Editing a nanobody against an enterococcal DUF5082 protein

An arginine sits beside a small oily patch on a helical surface, offering a binder charge and hydrophobic contact side by side. That surface belongs to our target, a DUF5082 domain-containing protein from Enterococcus, possibly just one domain of it.

The target sequence: MGTVEKQRKLQDLEEQFYQNKRQIHRQQEEIDHQLVNFRKETGQLVQKIMYLTKNDHWDSRQFYHQMEAIDRNLIHTAQNYARQLEEKEQELTRSYRKETERINETNY

The starting nanobody: QVQLVESGGGLVQAEGSLRLSCLVSGDISNVYWMGWYRQAPGKQREFVARIDSYGSTNYADSVRGRFTISKDNSKKTLYLQMGSLQPEDTAVYYCRLLSSGIYWGQGTQVTVSS

Backbone model:
């Protein structure tokens, strides 16, 4: 593999690496946007329920406790997925470094 | 409306330390997470550290063991204690908060000389 071919291989590897990295980052941003949207929509729903039941005698404490539990569970689930994406990015970076080093050390 | 203001950046020699602060204008008791990101010239912004509302932390591999994220709810302040600094840590550091929206600070410059 000549100098030109080596350079093209490195360029192709770099392009693929950054494409994959951008995809992971888009997924991370999507998690954040969905969490914000969920909390917004959930809050609007809670306000509508409280308005529609304002003349009823009911103990709303259990309802609020249930809503808080849902929010906590969502946070934990989202953090686990975000951690998995971070781990994928770290593995992507390690694989890129190893392959770059292999190409640079190959006698062409 | 939430505003984030970073401070504590500056010029430091390799192996030195800095502490960054991020003052939040709003309540930080109901956030999903807060974090630090950094962007070196010509590079994409990258994750550095994150802390959630339960106190769990996560770090990028490149800073794990050298940096510590923490928060003080009474002062509405997020911190990044940076130790064993290297020239590769040179970047603009941004504070980020995820709550009712996604909020970023203006950034603070950290420069590590060899």
């Amino acid at each position: 593999m000549g100098t030109v071919e080596k350079q093209r291989k490195l360029q192709d590897l770099e392009e693929q690496f950054y494409q994959n990295k951008r995809q992971i980052h888009r997924q991370q941003e999507e998690i954040d946007h969905q969490l914000v949207n969920f909390r917004k929509e959930t809050g609007q729903l809670v306000q509508k329920i409280m308005y529609l039941t304002k003349n009823d005698h009911w103990d709303s404490r259990q309802f609020y406790h249930q809503m808080e539990a849902i929010d906590r569970n969502l946070i934990h689930t989202a953090q686990n997925y975000a951690r998995q994406l971070e781990e994928k990015e770290q593995e992507l970076t390690r694989s890129y470094r190893k392959e770059t080093e292999r190409i640079n050390e190959t006698n062409y | 409306q939430v505003q984030l203001v970073e401070s504590g950046g500056g010029l430091v020699q390799a192996e030195g330390s800095l502490r960054l602060s991020c003052l939040v204008s709003g309540d930080i008791s109901n956030v999903y997470w807060m974090g630090w990101y950094r962007q070196a010239p010509g590079k994409q912004r990258e994750f550095v550290a994150r802390i959630d509302s339960y106190g769990s932390t996560n770090y990028a591999d490149s800073v794990r063991g050298r940096f510590t994220i923490s928060k003080d709810n009474s002062k509405k302040t997020l911190y990044l204690q940076m130790g064993s600094l290297q020239p590769e840590d040179t970047a603009v550091y941004y504070c980020r908060l995820l709550s009712s929206g996604i909020y970023w600070g203006q950034g603070t410059q950290v420069t590590v000389s060899s």

Numbering runs sequentially along each chain, without any antibody scheme. Every structure and binding effect here is a prediction drawn from modelled interfaces, and nothing is measured.

The arginine is the target's Arg39, and the patch includes Leu35, Val36 and Ile75. The binder's first loop, CDR1, lies there, while CDR2 follows the target helix from Arg72 to Glu86 and CDR3 meets the target's Asp32. Each step edits the binder's best design so far, which we call the parent.

How does Ile102→Ser change affinity for the target? The prediction is that it rises. In CDR3, the isoleucine rests against the target's Asp32 and His33, whereas serine makes no lasting contact. Elsewhere, the binder's Tyr32 trades a hydrogen bond to target Arg39 for contact with Val36, and its framework residues Tyr37 and Phe47 reach target Glu86 and Arg83. Removing bulk may let the binder settle differently. This variant becomes the parent.

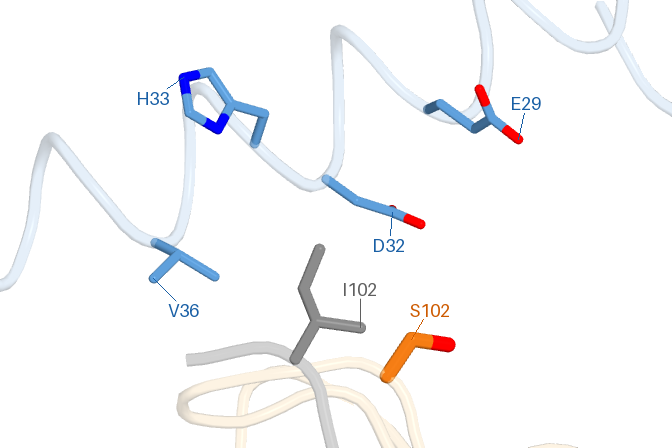
Ile102→Ser near target Asp32 and His33, with the old side chain gray, the new one orange and target residues blue. These views use one predicted model apiece and draw its polar contacts as dashes; the text counts only contacts that most of the models share.

Would Tyr32→Phe + Arg96→Ser be a step backward? Yes, predicted binding worsens sharply. The binder's Tyr32 covers the oily patch and hydrogen-bonds to the backbone of target Leu35, while Arg96 in CDR3 forms a salt bridge with target Asp32. The variant loses both the hydroxyl and the charge, and cannot be placed reliably. We cannot apportion the blame.

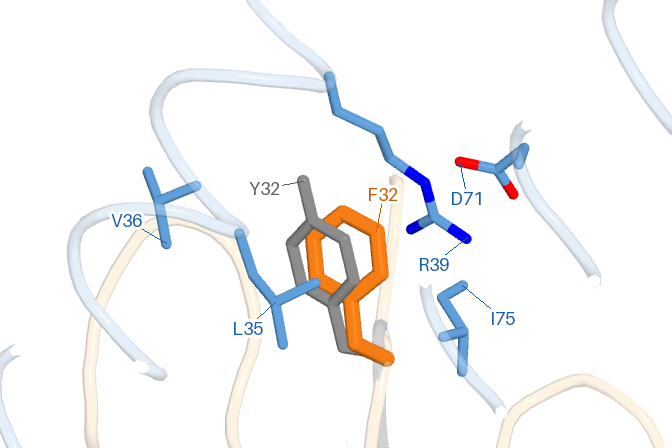
Tyr32→Phe, laid onto the parent's pose, near target Leu35, Val36, Arg39 and Ile75.

Is Ser56→Tyr + Ser102→Val beneficial, detrimental or neutral? Beneficial, as modelled. Tyr56 in CDR2 only grazes target Arg72, His76 and Gln79, but Val102 restores contact with target Asp32. The binder's Trp33 also reaches target Ile31, and its Asn58 hydrogen-bonds to target Gln79. This step cannot separate the two edits, and both go forward in the new parent.

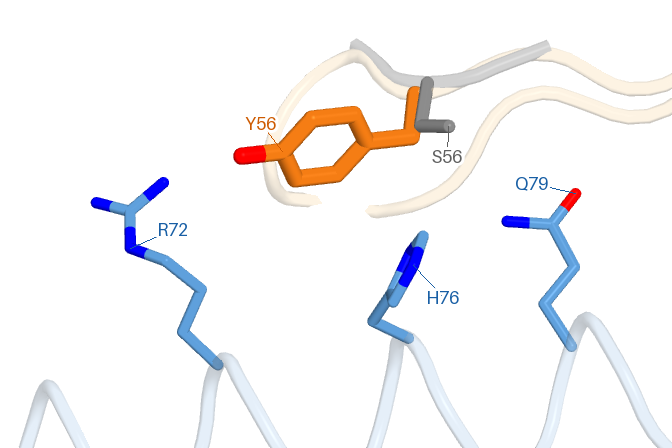
Ser56→Tyr beside target Arg72, His76 and Gln79.

Does the Tyr54→Arg variant bind more tightly than the parent? No, its predicted binding is far weaker. This CDR2 tyrosine lies against target Asp71, Arg72 and Ile75 and hydrogen-bonds to Asp71. Arginine could in principle pair with that aspartate, yet no dependable pose emerges. Losing the ring and bringing positive charge near Arg72 are both plausible causes.

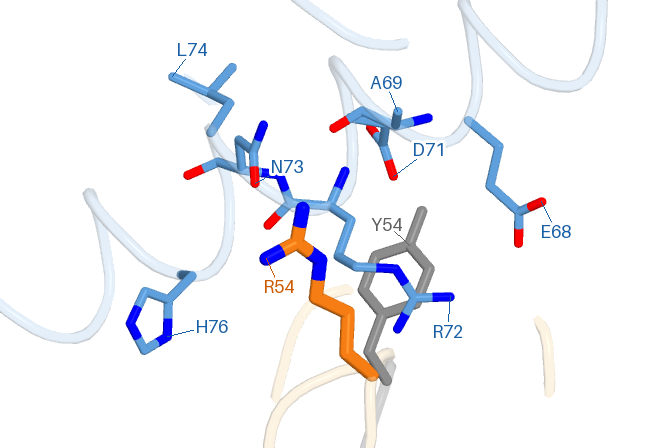
Tyr54→Arg, laid onto the parent's pose, near target Glu68, Asp71 and Arg72.

What does Arg50→His do to affinity? It is predicted to lower it greatly. Arg50 in CDR2 touches and hydrogen-bonds to target Gln79 and makes a salt bridge with target Glu86. Histidine is shorter and mostly uncharged, so it probably cannot keep that bridge, and the variant's position on the target becomes uncertain.

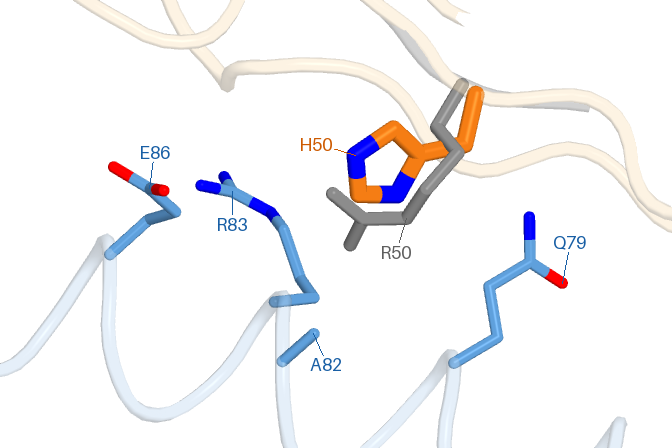
Arg50→His near target Gln79, Arg83 and Glu86.

Would Leu98→Asn set this binder back? Yes, a long way in the model. Leu98 in CDR3 leans on target Asp32, next to the oily patch, and with asparagine no trustworthy arrangement appears. The two side chains are similar in size, which suggests that the leucine's hydrophobic character matters even beside an acid.

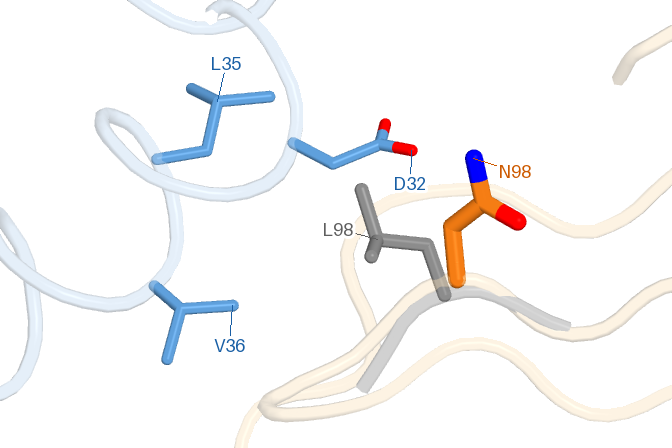
Leu98→Asn, laid onto the parent's pose, near target Asp32, Leu35 and Val36.

Which label fits Ser99→Ile: beneficial, detrimental or neutral? Detrimental, and strongly so in the prediction. Either side chain at this CDR3 position merely brushes target Val36. The binder's Trp33 gains contact with target Ala82, but its Val31 loses a backbone hydrogen bond to target Arg39. The harm may be indirect, through a shift in the loops.

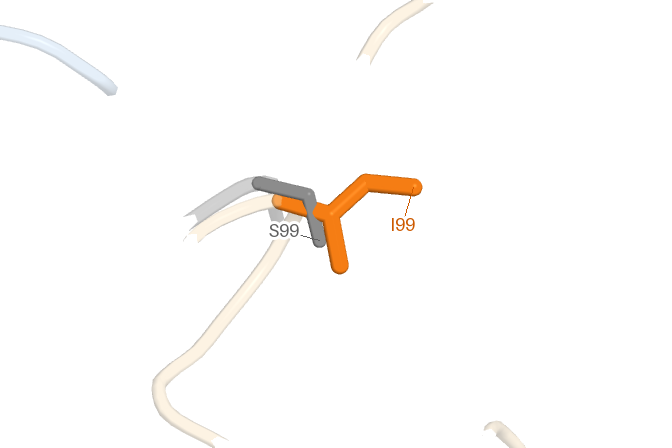
Ser99→Ile, with no target residue close enough to draw.

Does Ser53→Arg + Asn58→Thr give tighter binding than the parent? No, modelled binding is much weaker. In CDR2, Ser53 hydrogen-bonds to target Arg39. Arginine there gains a salt bridge to target Asp71 and contact with Ile75, but sets its charge beside Arg39. Thr58 gives up the asparagine's hydrogen bond to target Gln79 and its close contact with Arg83, and the binder's Val31 again loses its backbone bond. Either edit could be responsible.

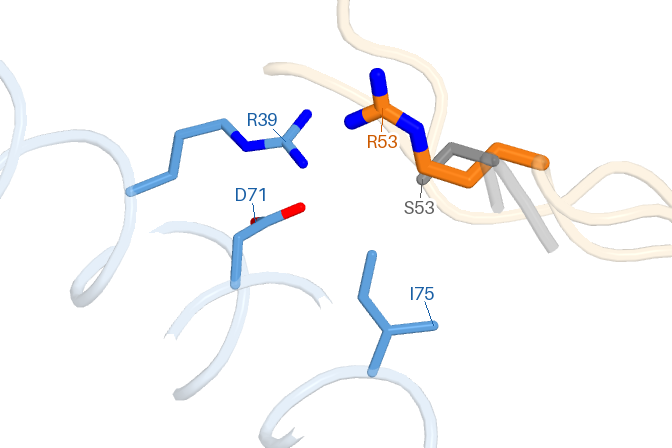
Ser53→Arg among target Arg39, Asp71 and Ile75.

How does Tyr56→Trp change affinity? We expect a steep fall. The tyrosine only skims target Arg72, His76 and Gln79, yet with tryptophan the binder has no convincing pose. Such light contacts hardly explain the result, though the larger ring may not fit beside the helix.

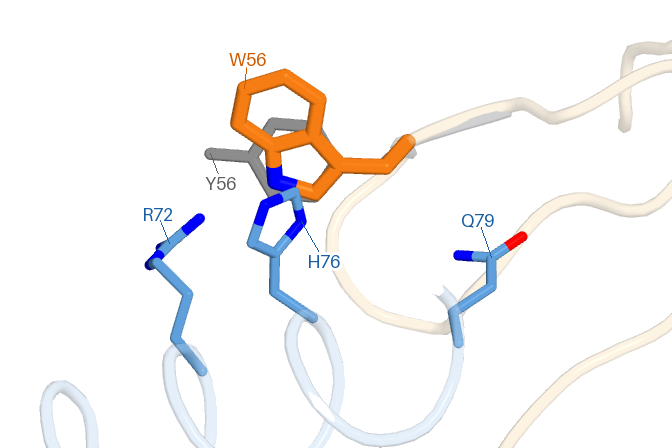
Tyr56→Trp, laid onto the parent's pose, beside target Arg72, His76 and Gln79.

Would Ser53→Leu + Asn58→Lys be a step backward? Yes, a large one by prediction, and the pose is left in doubt. Leucine cannot make the serine's hydrogen bond to target Arg39. Lysine replaces the neutral amide bonded to target Gln79 with a positive charge near target Arg83. Both look unfavorable, but neither is tested alone.

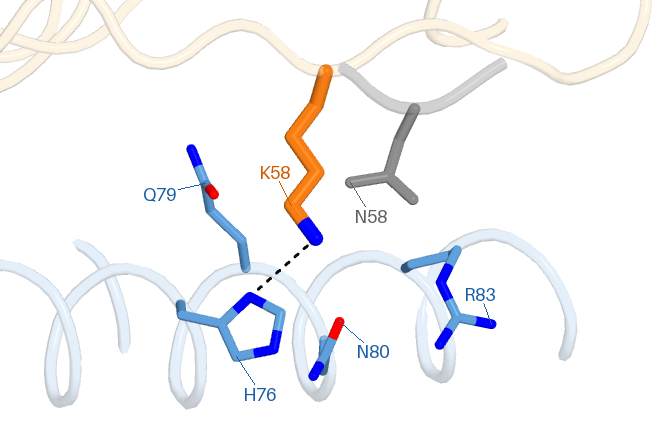
Asn58→Lys near target Gln79, Asn80 and Arg83.

Should we call Tyr32→Ile beneficial, detrimental or neutral? Beneficial, by a wide predicted margin. Isoleucine gives up the hydrogen bond to the backbone of target Leu35 but keeps contact with Leu35, Val36, Arg39 and Ile75, and the binder's Leu98 now reaches Val36 too. A compact, branched side chain seems to suit this oily patch better than a ring, and the hydroxyl appears dispensable. This variant becomes the parent.

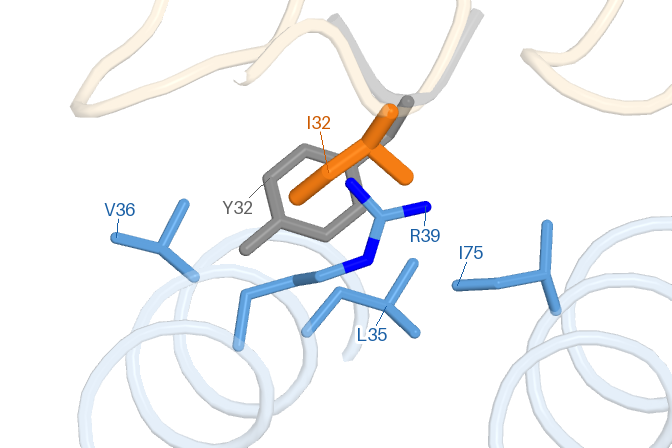
Tyr32→Ile against target Leu35, Val36, Arg39 and Ile75.

Does the Tyr56→Ser variant bind more tightly than this parent? No, predicted binding is essentially unchanged. Tyr56 now rests on target Arg72 and His76, with a backbone hydrogen bond to Gln79, while serine only brushes His76 and Gln79. Those contacts apparently add little, which hints that Val102 drove the earlier paired gain, although the parent has changed since. We keep Tyr56.

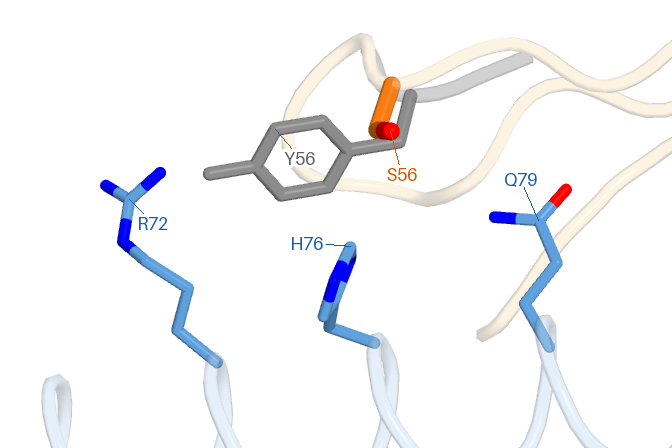
Tyr56→Ser beside target Arg72, His76 and Gln79.

What happens to affinity with Ser99→Tyr? It is predicted to drop sharply. Like serine, tyrosine hardly reaches target Val36, and the backbone bond from the binder's Val31 to target Arg39 disappears, just as it does with isoleucine here. Bulk at this position seems to disturb the interface from a distance.

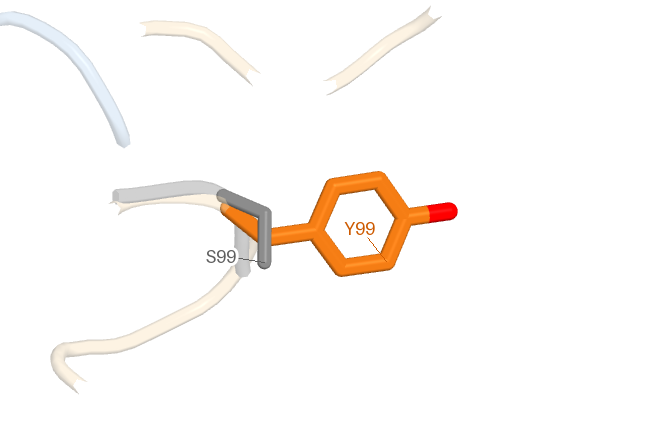
Ser99→Tyr, with no target residue close enough to draw.

Would Leu98→Arg move the binder backward? Yes, computed binding is far worse. Leu98 now touches target Asp32, Leu35 and Val36. Arginine might seem a natural partner for the aspartate, but the variant finds no reliable placement. As with asparagine, a polar group probably sits poorly against the two hydrophobic neighbors.

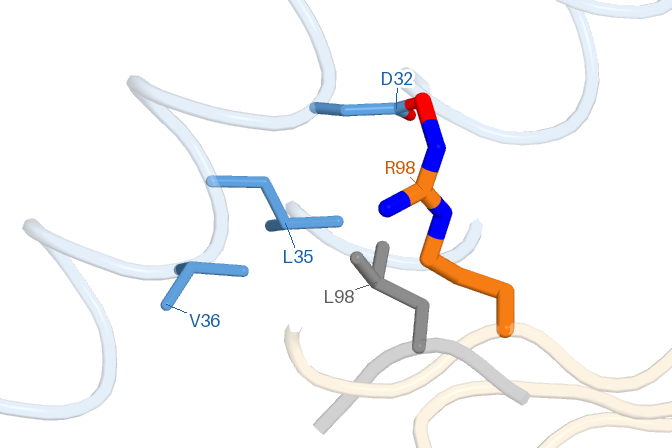
Leu98→Arg near target Asp32, Leu35 and Val36.

Is Tyr59→Phe + Val102→Leu beneficial, detrimental or neutral? Detrimental, according to the model. Position 59 in CDR2 bonds to target Arg83 through its backbone, and phenylalanine keeps that bond. Leu102 has a looser hold on target Asp32 than valine does. The binder's Tyr37 gains a hydrogen bond to target Glu86, while its Tyr56 loses the one to Gln79. A poorer fit at 102 is plausible, but the pair does not isolate it.

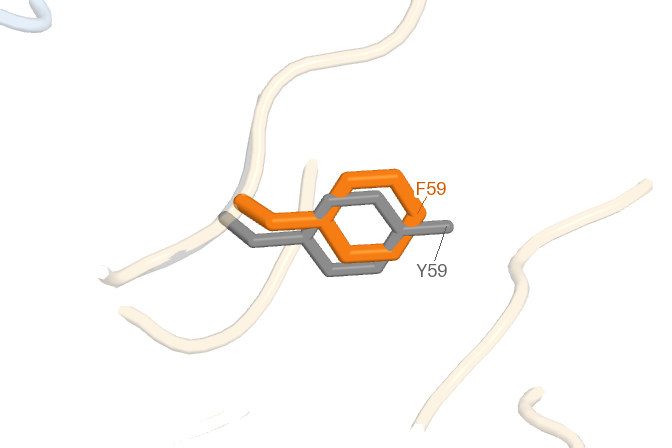
Tyr59→Phe, with no target residue close enough to draw.

Does Tyr54→Lys bind the target more tightly than the parent? No, it is expected to bind far more weakly. The tyrosine now spans target Glu68, Asp71 and Arg72, still hydrogen-bonding to Asp71. Despite those two acids, lysine leaves the pose unresolved, as arginine does. A flexible positive side chain seems a poor substitute for the ring and its hydroxyl.

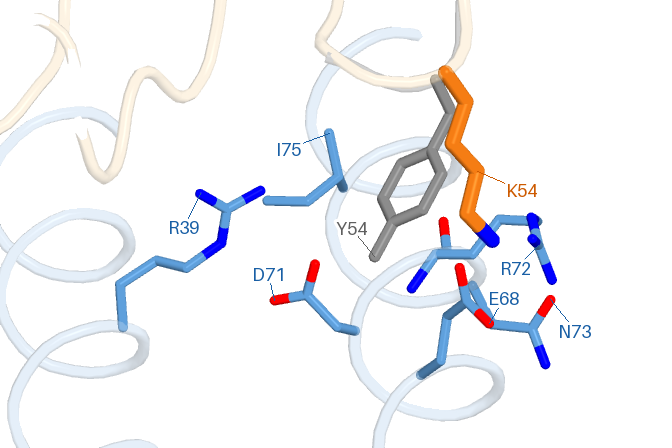
Tyr54→Lys near target Glu68, Asp71 and Arg72.

How does Ser53→Asp + Tyr56→Ser change affinity? The prediction leaves it about where it is. Asp53 turns the hydrogen bond with target Arg39 into a salt bridge, while Ser56 again loosens contact with the helix. The binder's Trp33 reaches target Ala82, and its Asp61 loses a salt bridge to target Arg83. Since Tyr56→Ser alone is neutral, aspartate appears tolerated without adding much. The parent stays.

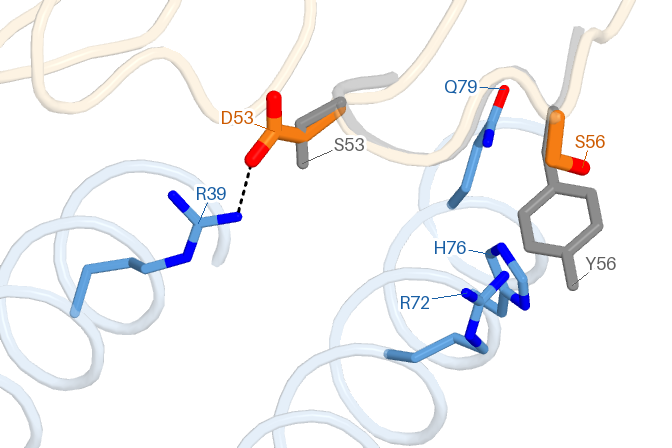
Ser53→Asp + Tyr56→Ser near target Arg39, Arg72, His76 and Gln79.

Would Arg50→Asn be a step backward? Yes, predicted binding worsens greatly. Asparagine touches and hydrogen-bonds to target Gln79, but the salt bridge to Glu86 is gone. So are the hydrogen bonds from the binder's Asp52 to Gln79 and from its Val31 to target Arg39. One new polar contact apparently cannot replace the arginine's reach and charge.

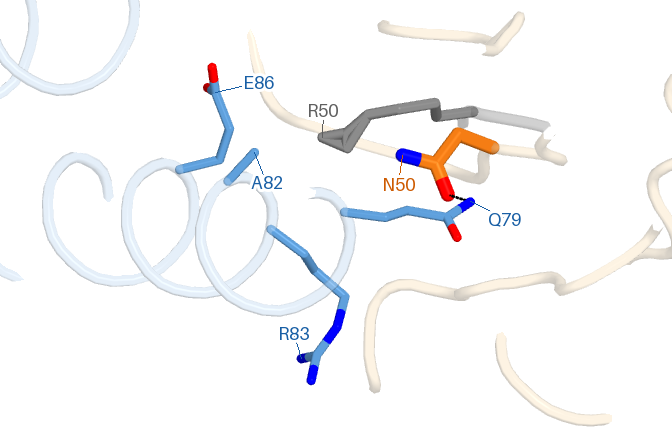
Arg50→Asn near target Gln79, Ala82 and Glu86.

And is Arg50→Pro beneficial, detrimental or neutral? Heavily detrimental, as modelled. Proline still touches target Gln79, and the binder's Tyr56 and Asn58 gain hydrogen bonds to target Asn80, but the Glu86 bridge and the bond from binder Asp52 to Gln79 are lost. Proline may also strain the backbone, though the missing positive charge is what it shares with histidine and asparagine.

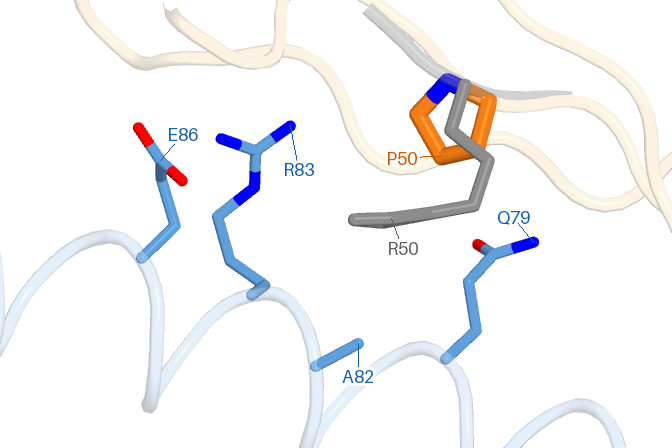
Arg50→Pro near target Gln79, Ala82 and Glu86.

The best design overall therefore carries Tyr32→Ile + Ser56→Tyr + Ile102→Val. It is predicted to bind far better than the start, with a confidently modelled interface.

Its sequence: QVQLVESGGGLVQAEGSLRLSCLVSGDISNVIWMGWYRQAPGKQREFVARIDSYGYTNYADSVRGRFTISKDNSKKTLYLQMGSLQPEDTAVYYCRLLSSGVYWGQGTQVTVSS

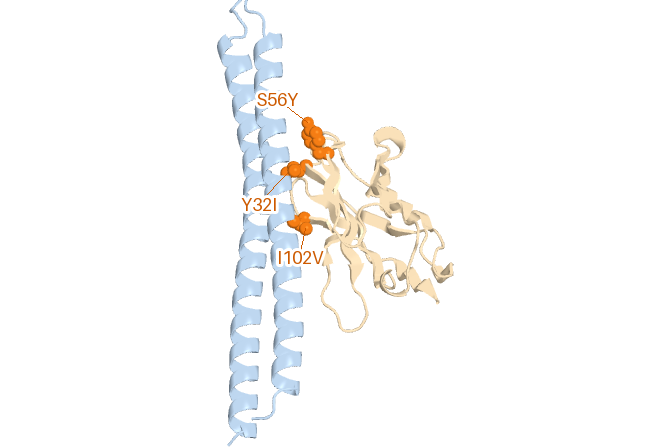
The final complex, with the target pale blue, the binder pale orange and side chains that differ from the start as orange spheres.

So what does this target want from a binder? The predictions favor hydrophobic side chains on the patch around target Leu35 and Val36, supplied by binder Ile32 and Leu98. They favor Arg50 for its salt bridge to target Glu86 and Tyr54 for its ring and hydroxyl beside target Asp71. The binder's Trp33, Asp52, Asn58 and Arg96 also carry the modelled interface, the last by pairing with target Asp32, though none is edited alone.

Around that core, the predictions favor serine at binder position 99, serine or aspartate at 53 facing target Arg39, and, more tentatively, valine at 102. Position 56 accepts serine or tyrosine. They argue against tryptophan at 56, bulk at 99, polar side chains at 98, positive ones at 54 and giving up the arginine at 50. A nearby acid on this target is not reason enough to trade a well-seated side chain for a positive charge.